Scientist: How does a binder grip a helical surface where greasy side chains lie among long, positively charged ones? That is the problem posed by this site on small ribosomal subunit protein bS20, from candidate phyla bacteria.

The target sequence: MPKSKSVLKRIRQNRKRYLENRSKKRRLRTMMKKLLTTDKREEAQKLLPMVQSIIDKSVQDRIIHKNTAARYKRKLYHHLASLP

The starting nanobody: EVQLVESGGGLVQPGGSLRLSCAASGFTDPPLVMAWFRQAPGKEREGVSGINLVFDDTYYADSVKGRFTISSDNAKNTVYLQMNSLRPEDTAVYYCARAKRYTELVLDPSEYDYWGKGTLVTVSS

Colleague: Every structure and outcome here is computed rather than measured, with each effect reflecting a model's assessment of the interface. Numbering is sequential along each chain, without an antibody scheme. Each round alters the best binder so far, the template.

Scientist: Take L32F, L53F and K100S. Binder Leu32, in the CDR1 loop, rests against target Lys75, which Leu53 in CDR2 only grazes. Lys100 in CDR3 has no regular partner. Would this be a step backward?

Colleague: No, a predicted step forward, and it becomes the template. Phe32 spans target Lys75, His78 and His79, while Phe53 and Ser100 add no contacts. Binder Asp29 gains a hydrogen bond to His78 as Pro30 eases off it. The broad ring at 32 may help, but no replacement is isolated.

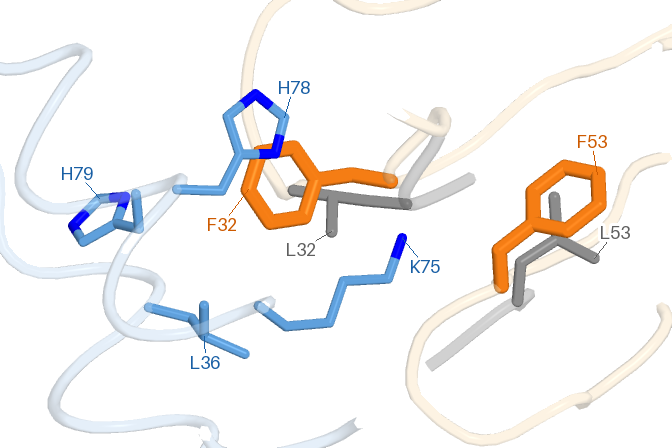
L32F and L53F, old side chains gray and new orange, with target Leu36, Lys75, His78 and His79 in blue. The close-ups each come from a single predicted structure, whose polar contacts are dashed; the text follows the consensus of the predictions, so the two can differ.

Scientist: Binder Pro31's backbone hydrogen-bonds to target Lys75, Phe55 lies against target Arg29, Met32 and Lys33, and Tyr102 against target Leu36 and Thr37. Do P31A, F55R and Y102W hurt binding?

Colleague: Yes, predicted binding suffers badly, with no reliable pose. Arginine may be repelled by the positive charges nearby, though any of the three could be responsible.

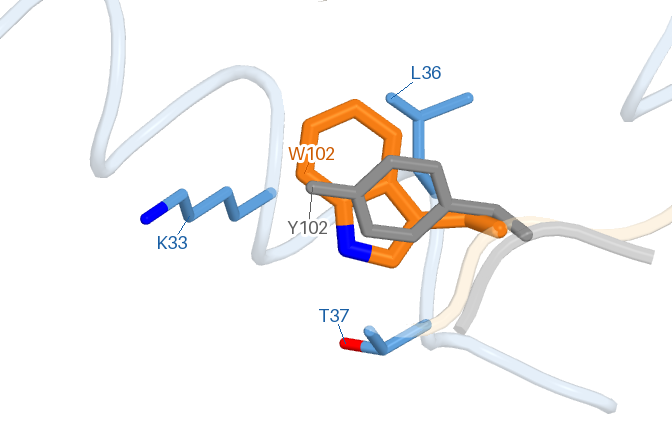
Y102W laid onto the template's pose, with target Lys33, Leu36 and Thr37.

Scientist: F53L and F55L remove the rings brushing target Lys75 and covering target Met32. Is the binder less effective?

Colleague: Yes, far less in the prediction, and its placement is uncertain. The starting design docks with Leu53, so suspicion falls on losing Phe55's flat surface.

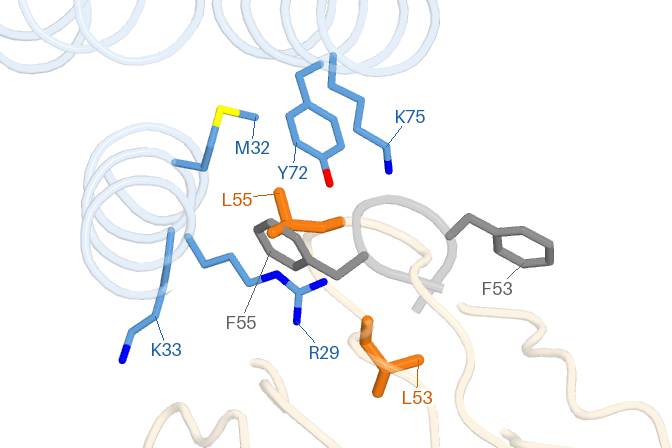
F55L and F53L with target Arg29, Met32, Lys33, Tyr72 and Lys75.

Scientist: F53M and F55L replace those same rings, and Y102S removes the one on target Leu36 and Thr37. A step backward?

Colleague: Yes, modelled binding worsens sharply, and no clear pose emerges. Losing so much aromatic surface probably leaves too little to pack with.

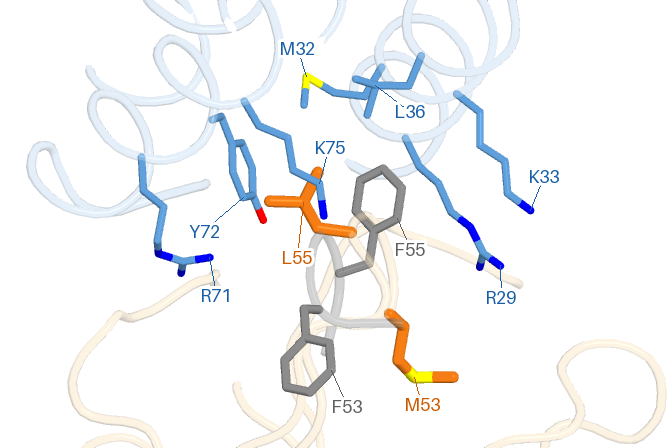
F55L and F53M with target Arg29, Met32, Lys33, Leu36, Arg71, Tyr72 and Lys75.

Scientist: Asp57 in CDR2 forms a salt bridge with target Arg29. Does D57W hurt?

Colleague: Yes, it greatly hurts predicted binding. Trp57 lies against target Arg29 and Lys33, but that packing apparently cannot make up for the lost charge pair.

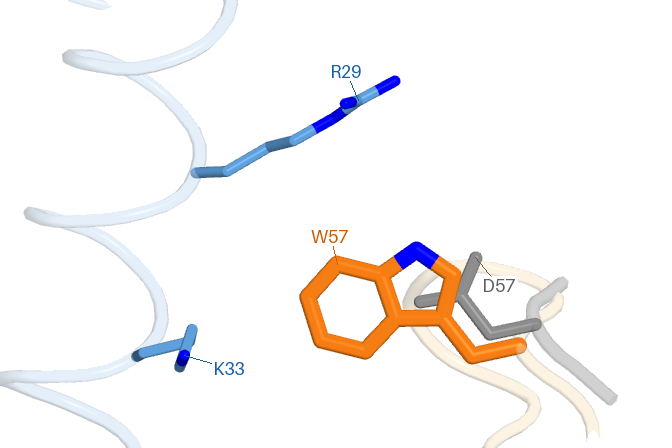
D57W with target Arg29 and Lys33.

Scientist: Pro30 in CDR1 only skims target Lys75 and His78. Does P30G render the binder less effective?

Colleague: No, it is predicted to be more effective, and Gly30 joins the template. It skims the same residues, so contacts don't explain the gain. Perhaps a freer backbone lets the loop settle.

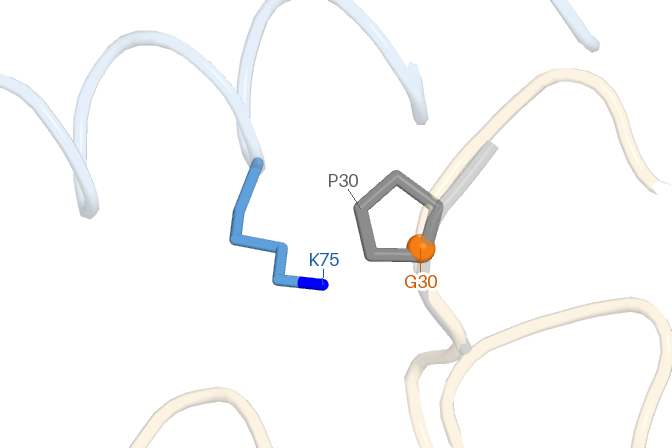
P30G with target Lys75.

Scientist: Would Y102P, removing the CDR3 ring from target Leu36 and Thr37, be a step backward?

Colleague: Yes, computed binding falls steeply, leaving no dependable pose. Proline both lacks the aromatic surface and constrains the backbone, and either could matter.

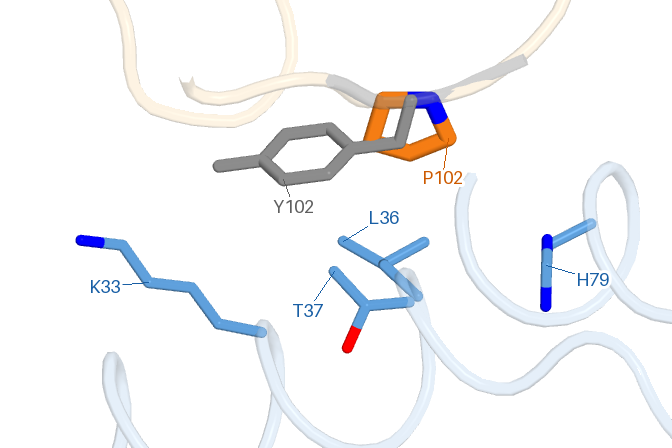
Y102P laid onto the template's pose, with target Lys33, Leu36, Thr37 and His79.

Scientist: Binder Asp29 touches and hydrogen-bonds to target His78, and Arg101 forms a salt bridge with target Asp39. Do D29S and R101N hurt?

Colleague: Yes, severely in the prediction, which cannot place the binder with confidence. Neutral asparagine cannot keep the salt bridge, a plausible cause, though serine may contribute.

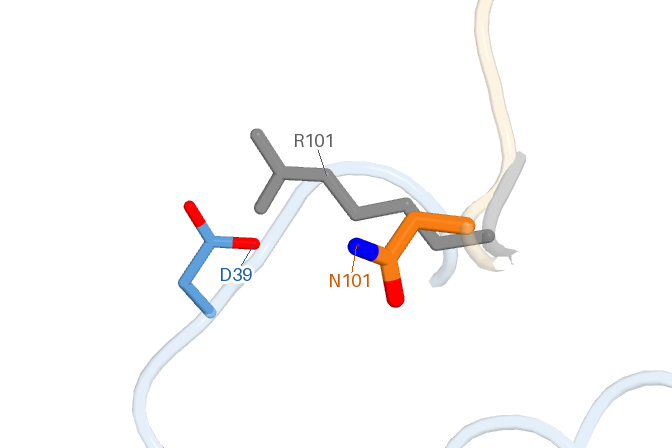
R101N laid onto the template's pose, with target Asp39.

Scientist: Binder Phe32 covers target Lys75, His78 and His79, Phe55 covers the target's Met32 patch, including Tyr72, and Asp57 pairs with target Arg29. Do F32Y, F55H and D57N make it less effective?

Colleague: Yes, it is expected to be much less effective, and the pose is unresolved. More polar rings and a lost charge could each be costly.

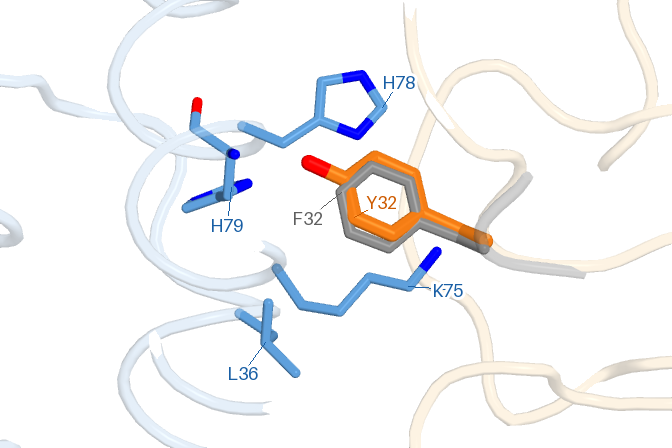
F32Y laid onto the template's pose, with target Leu36, Lys75, His78 and His79.

Scientist: Val54 in CDR2 nestles against target Leu36 and Lys75, with a backbone hydrogen bond to Arg71. Its neighbour Phe55 holds the Met32 patch. Would V54W with F55Q be a step backward?

Colleague: Yes, a large one for predicted binding, with no trustworthy pose. Tryptophan may crowd valine's space, while glutamine gives up hydrophobic surface.

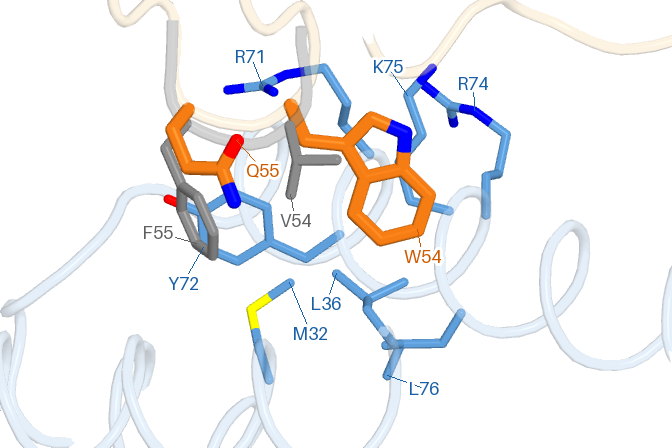
V54W and F55Q laid onto the template's pose, with target Met32, Leu36, Arg71, Tyr72, Arg74, Lys75 and Leu76.

Scientist: F55W enlarges the ring on that patch, and Y102V shrinks the side chain on target Leu36 and Thr37. Does that hurt?

Colleague: Yes, modelled binding drops heavily, and docking is uncertain. Tryptophan may fit poorly or valine may fall short; this round cannot separate them.

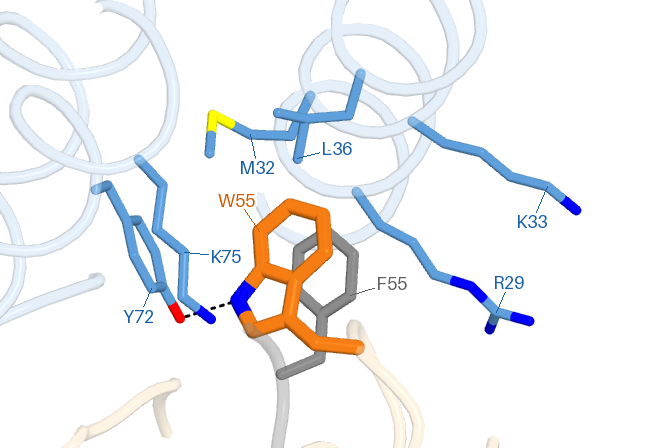
F55W with target Arg29, Met32, Lys33, Leu36, Tyr72 and Lys75.

Scientist: Binder Asp29 and Phe32 both meet target His78, and Phe53's backbone now hydrogen-bonds to target Arg71. Do D29G, F32L and F53L leave the binder less effective?

Colleague: Yes, far less, as computed. All three new residues merely graze the target. Binder Val54 loses its packing against target Lys75, although Tyr102 gains target Lys33. The smaller side chains seem to loosen the hold on the Lys75 helix.

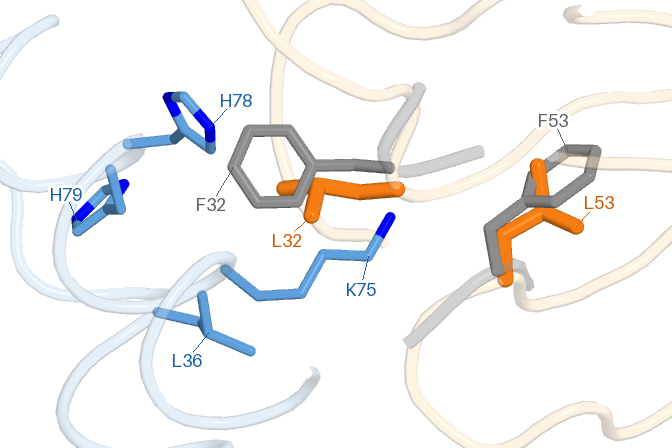
F32L and F53L with target Leu36, Lys75, His78 and His79.

Scientist: Binder Asp29 bonds to target His78, which Gly30 brushes, and Glu104 in CDR3 lies along target Lys33 in a salt bridge. Would D29T, G30Y and E104D be a step backward?

Colleague: Yes, predicted binding worsens greatly. Thr29 has no lasting contact, and Asp104 keeps only the bridge. Tyr30 takes over target Lys75 and His78 from binder Phe32, and Pro31 loses its hydrogen bond. Tyrosine may be displacing its neighbours, and new contacts, such as Phe32 on target Leu36, don't appear to compensate.

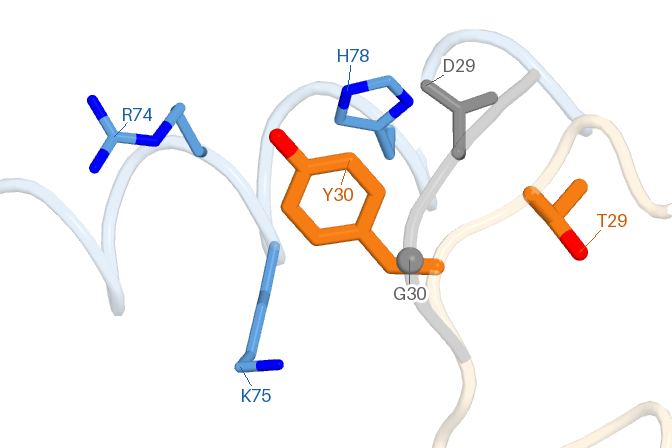
G30Y and D29T with target Arg74, Lys75 and His78.

Scientist: D29E lengthens the acid bonded to target His78, and D56Y removes a CDR2 salt bridge with target Arg71. Do they hurt?

Colleague: No, they help predicted binding, and both enter the template. Glu29 rests on His78 without the hydrogen bond, Tyr56 lies against Arg71, and binder Val54 gains target Tyr72. Aromatic rings suit arginine's flat charged group, which may explain it, but neither replacement is tested alone.

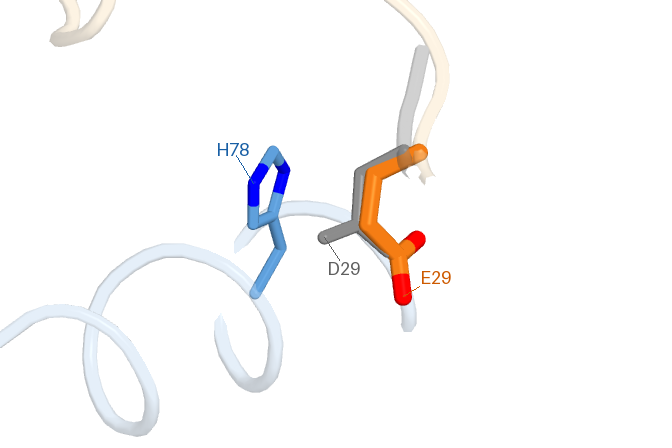
D29E with target His78.

Scientist: Binder Phe53 now just brushes target Arg71 and Lys75, while Val54 sits among target Leu36, Tyr72 and Lys75. Do F53W and V54I render it less effective?

Colleague: Yes, less effective in the prediction. Ile54 keeps valine's contacts, and the backbones of Trp53 and Gly30 gain hydrogen bonds to Arg71 and Lys75 respectively. The contacts don't explain the decline.

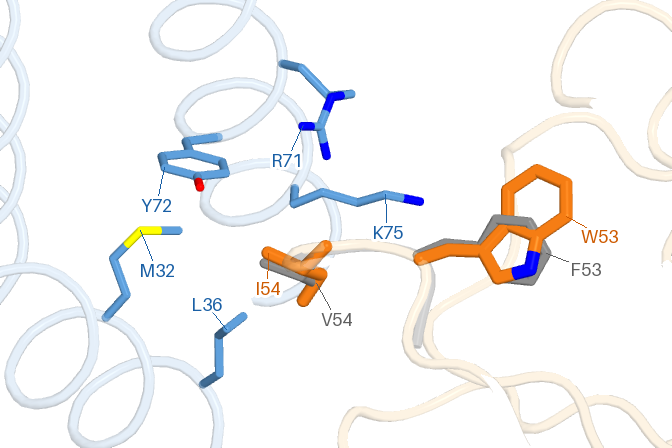
V54I and F53W with target Met32, Leu36, Arg71, Tyr72 and Lys75.

Scientist: P31I changes the residue whose backbone bonds to target Lys75, and V54M lengthens that same valine. A step backward?

Colleague: Yes, computed binding worsens. Yet Ile31 keeps the bond, Met54 adds target Met32, and binder Phe32 and Phe53 gain contacts too. Crowding or the loss of proline's rigidity might be responsible, though the contacts don't show it.

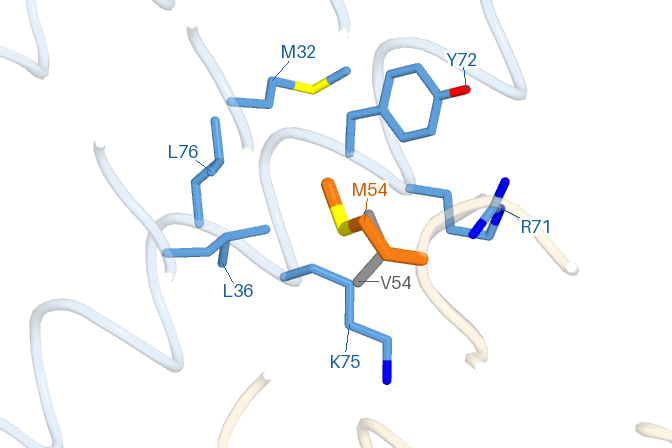
V54M with target Met32, Leu36, Arg71, Tyr72, Lys75 and Leu76.

Scientist: Arg101 in CDR3 pairs with target Asp39. Does R101V alone hurt?

Colleague: Yes, predicted binding is far weaker, with no convincing pose. Together with the round containing R101N, this suggests that the long, positive side chain matters.

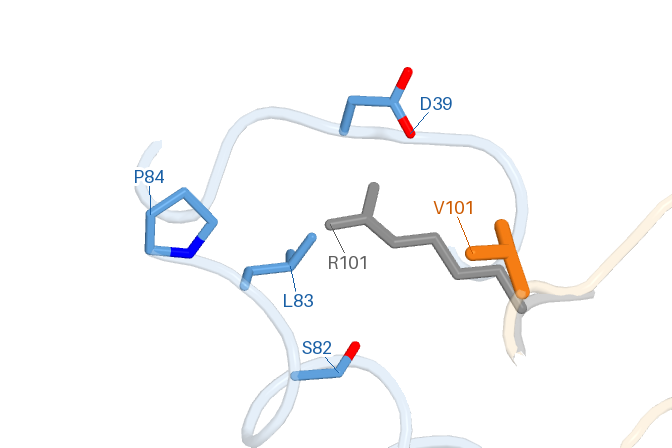
R101V laid onto the template's pose, with target Asp39, Ser82, Leu83 and Pro84.

Scientist: Which design comes out best?

Colleague: The one carrying D29E, P30G, L32F, L53F, D56Y and K100S, predicted to bind far better than the start, with a confidently modelled interface.

Its sequence: EVQLVESGGGLVQPGGSLRLSCAASGFTEGPFVMAWFRQAPGKEREGVSGINFVFYDTYYADSVKGRFTISSDNAKNTVYLQMNSLRPEDTAVYYCARASRYTELVLDPSEYDYWGKGTLVTVSS

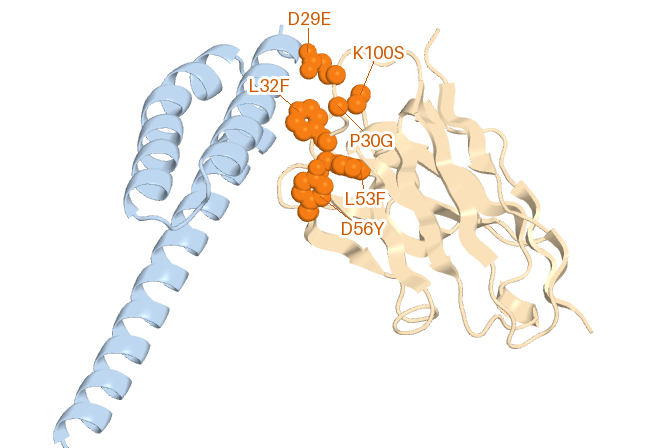
The final complex, target pale blue and binder pale orange, with side chains that differ from the start as orange spheres.

Scientist: What does this target want from a binder?

Colleague: The predictions favor aromatic rings laid against its helices: binder Phe32 on target Lys75, His78 and His79, Phe55 on the Met32 patch, Tyr56 on Arg71, and Tyr102 on Leu36 and Thr37. Every round replacing Phe55 fares far worse, though always alongside other replacements.

They also favor opposite charges, pairing binder Asp57, Arg101 and Glu104 with target Arg29, Asp39 and Lys33 respectively. Single replacements support the first two. Elsewhere, the preferred binder has Glu29 reaching target His78, a flexible Gly30 beside Pro31, and a compact Val54.

They argue against trading Asp57 or Arg101 for hydrophobic residues, against proline at binder position 102 and, more tentatively, against extra bulk at 30 or 54, even when it adds contacts.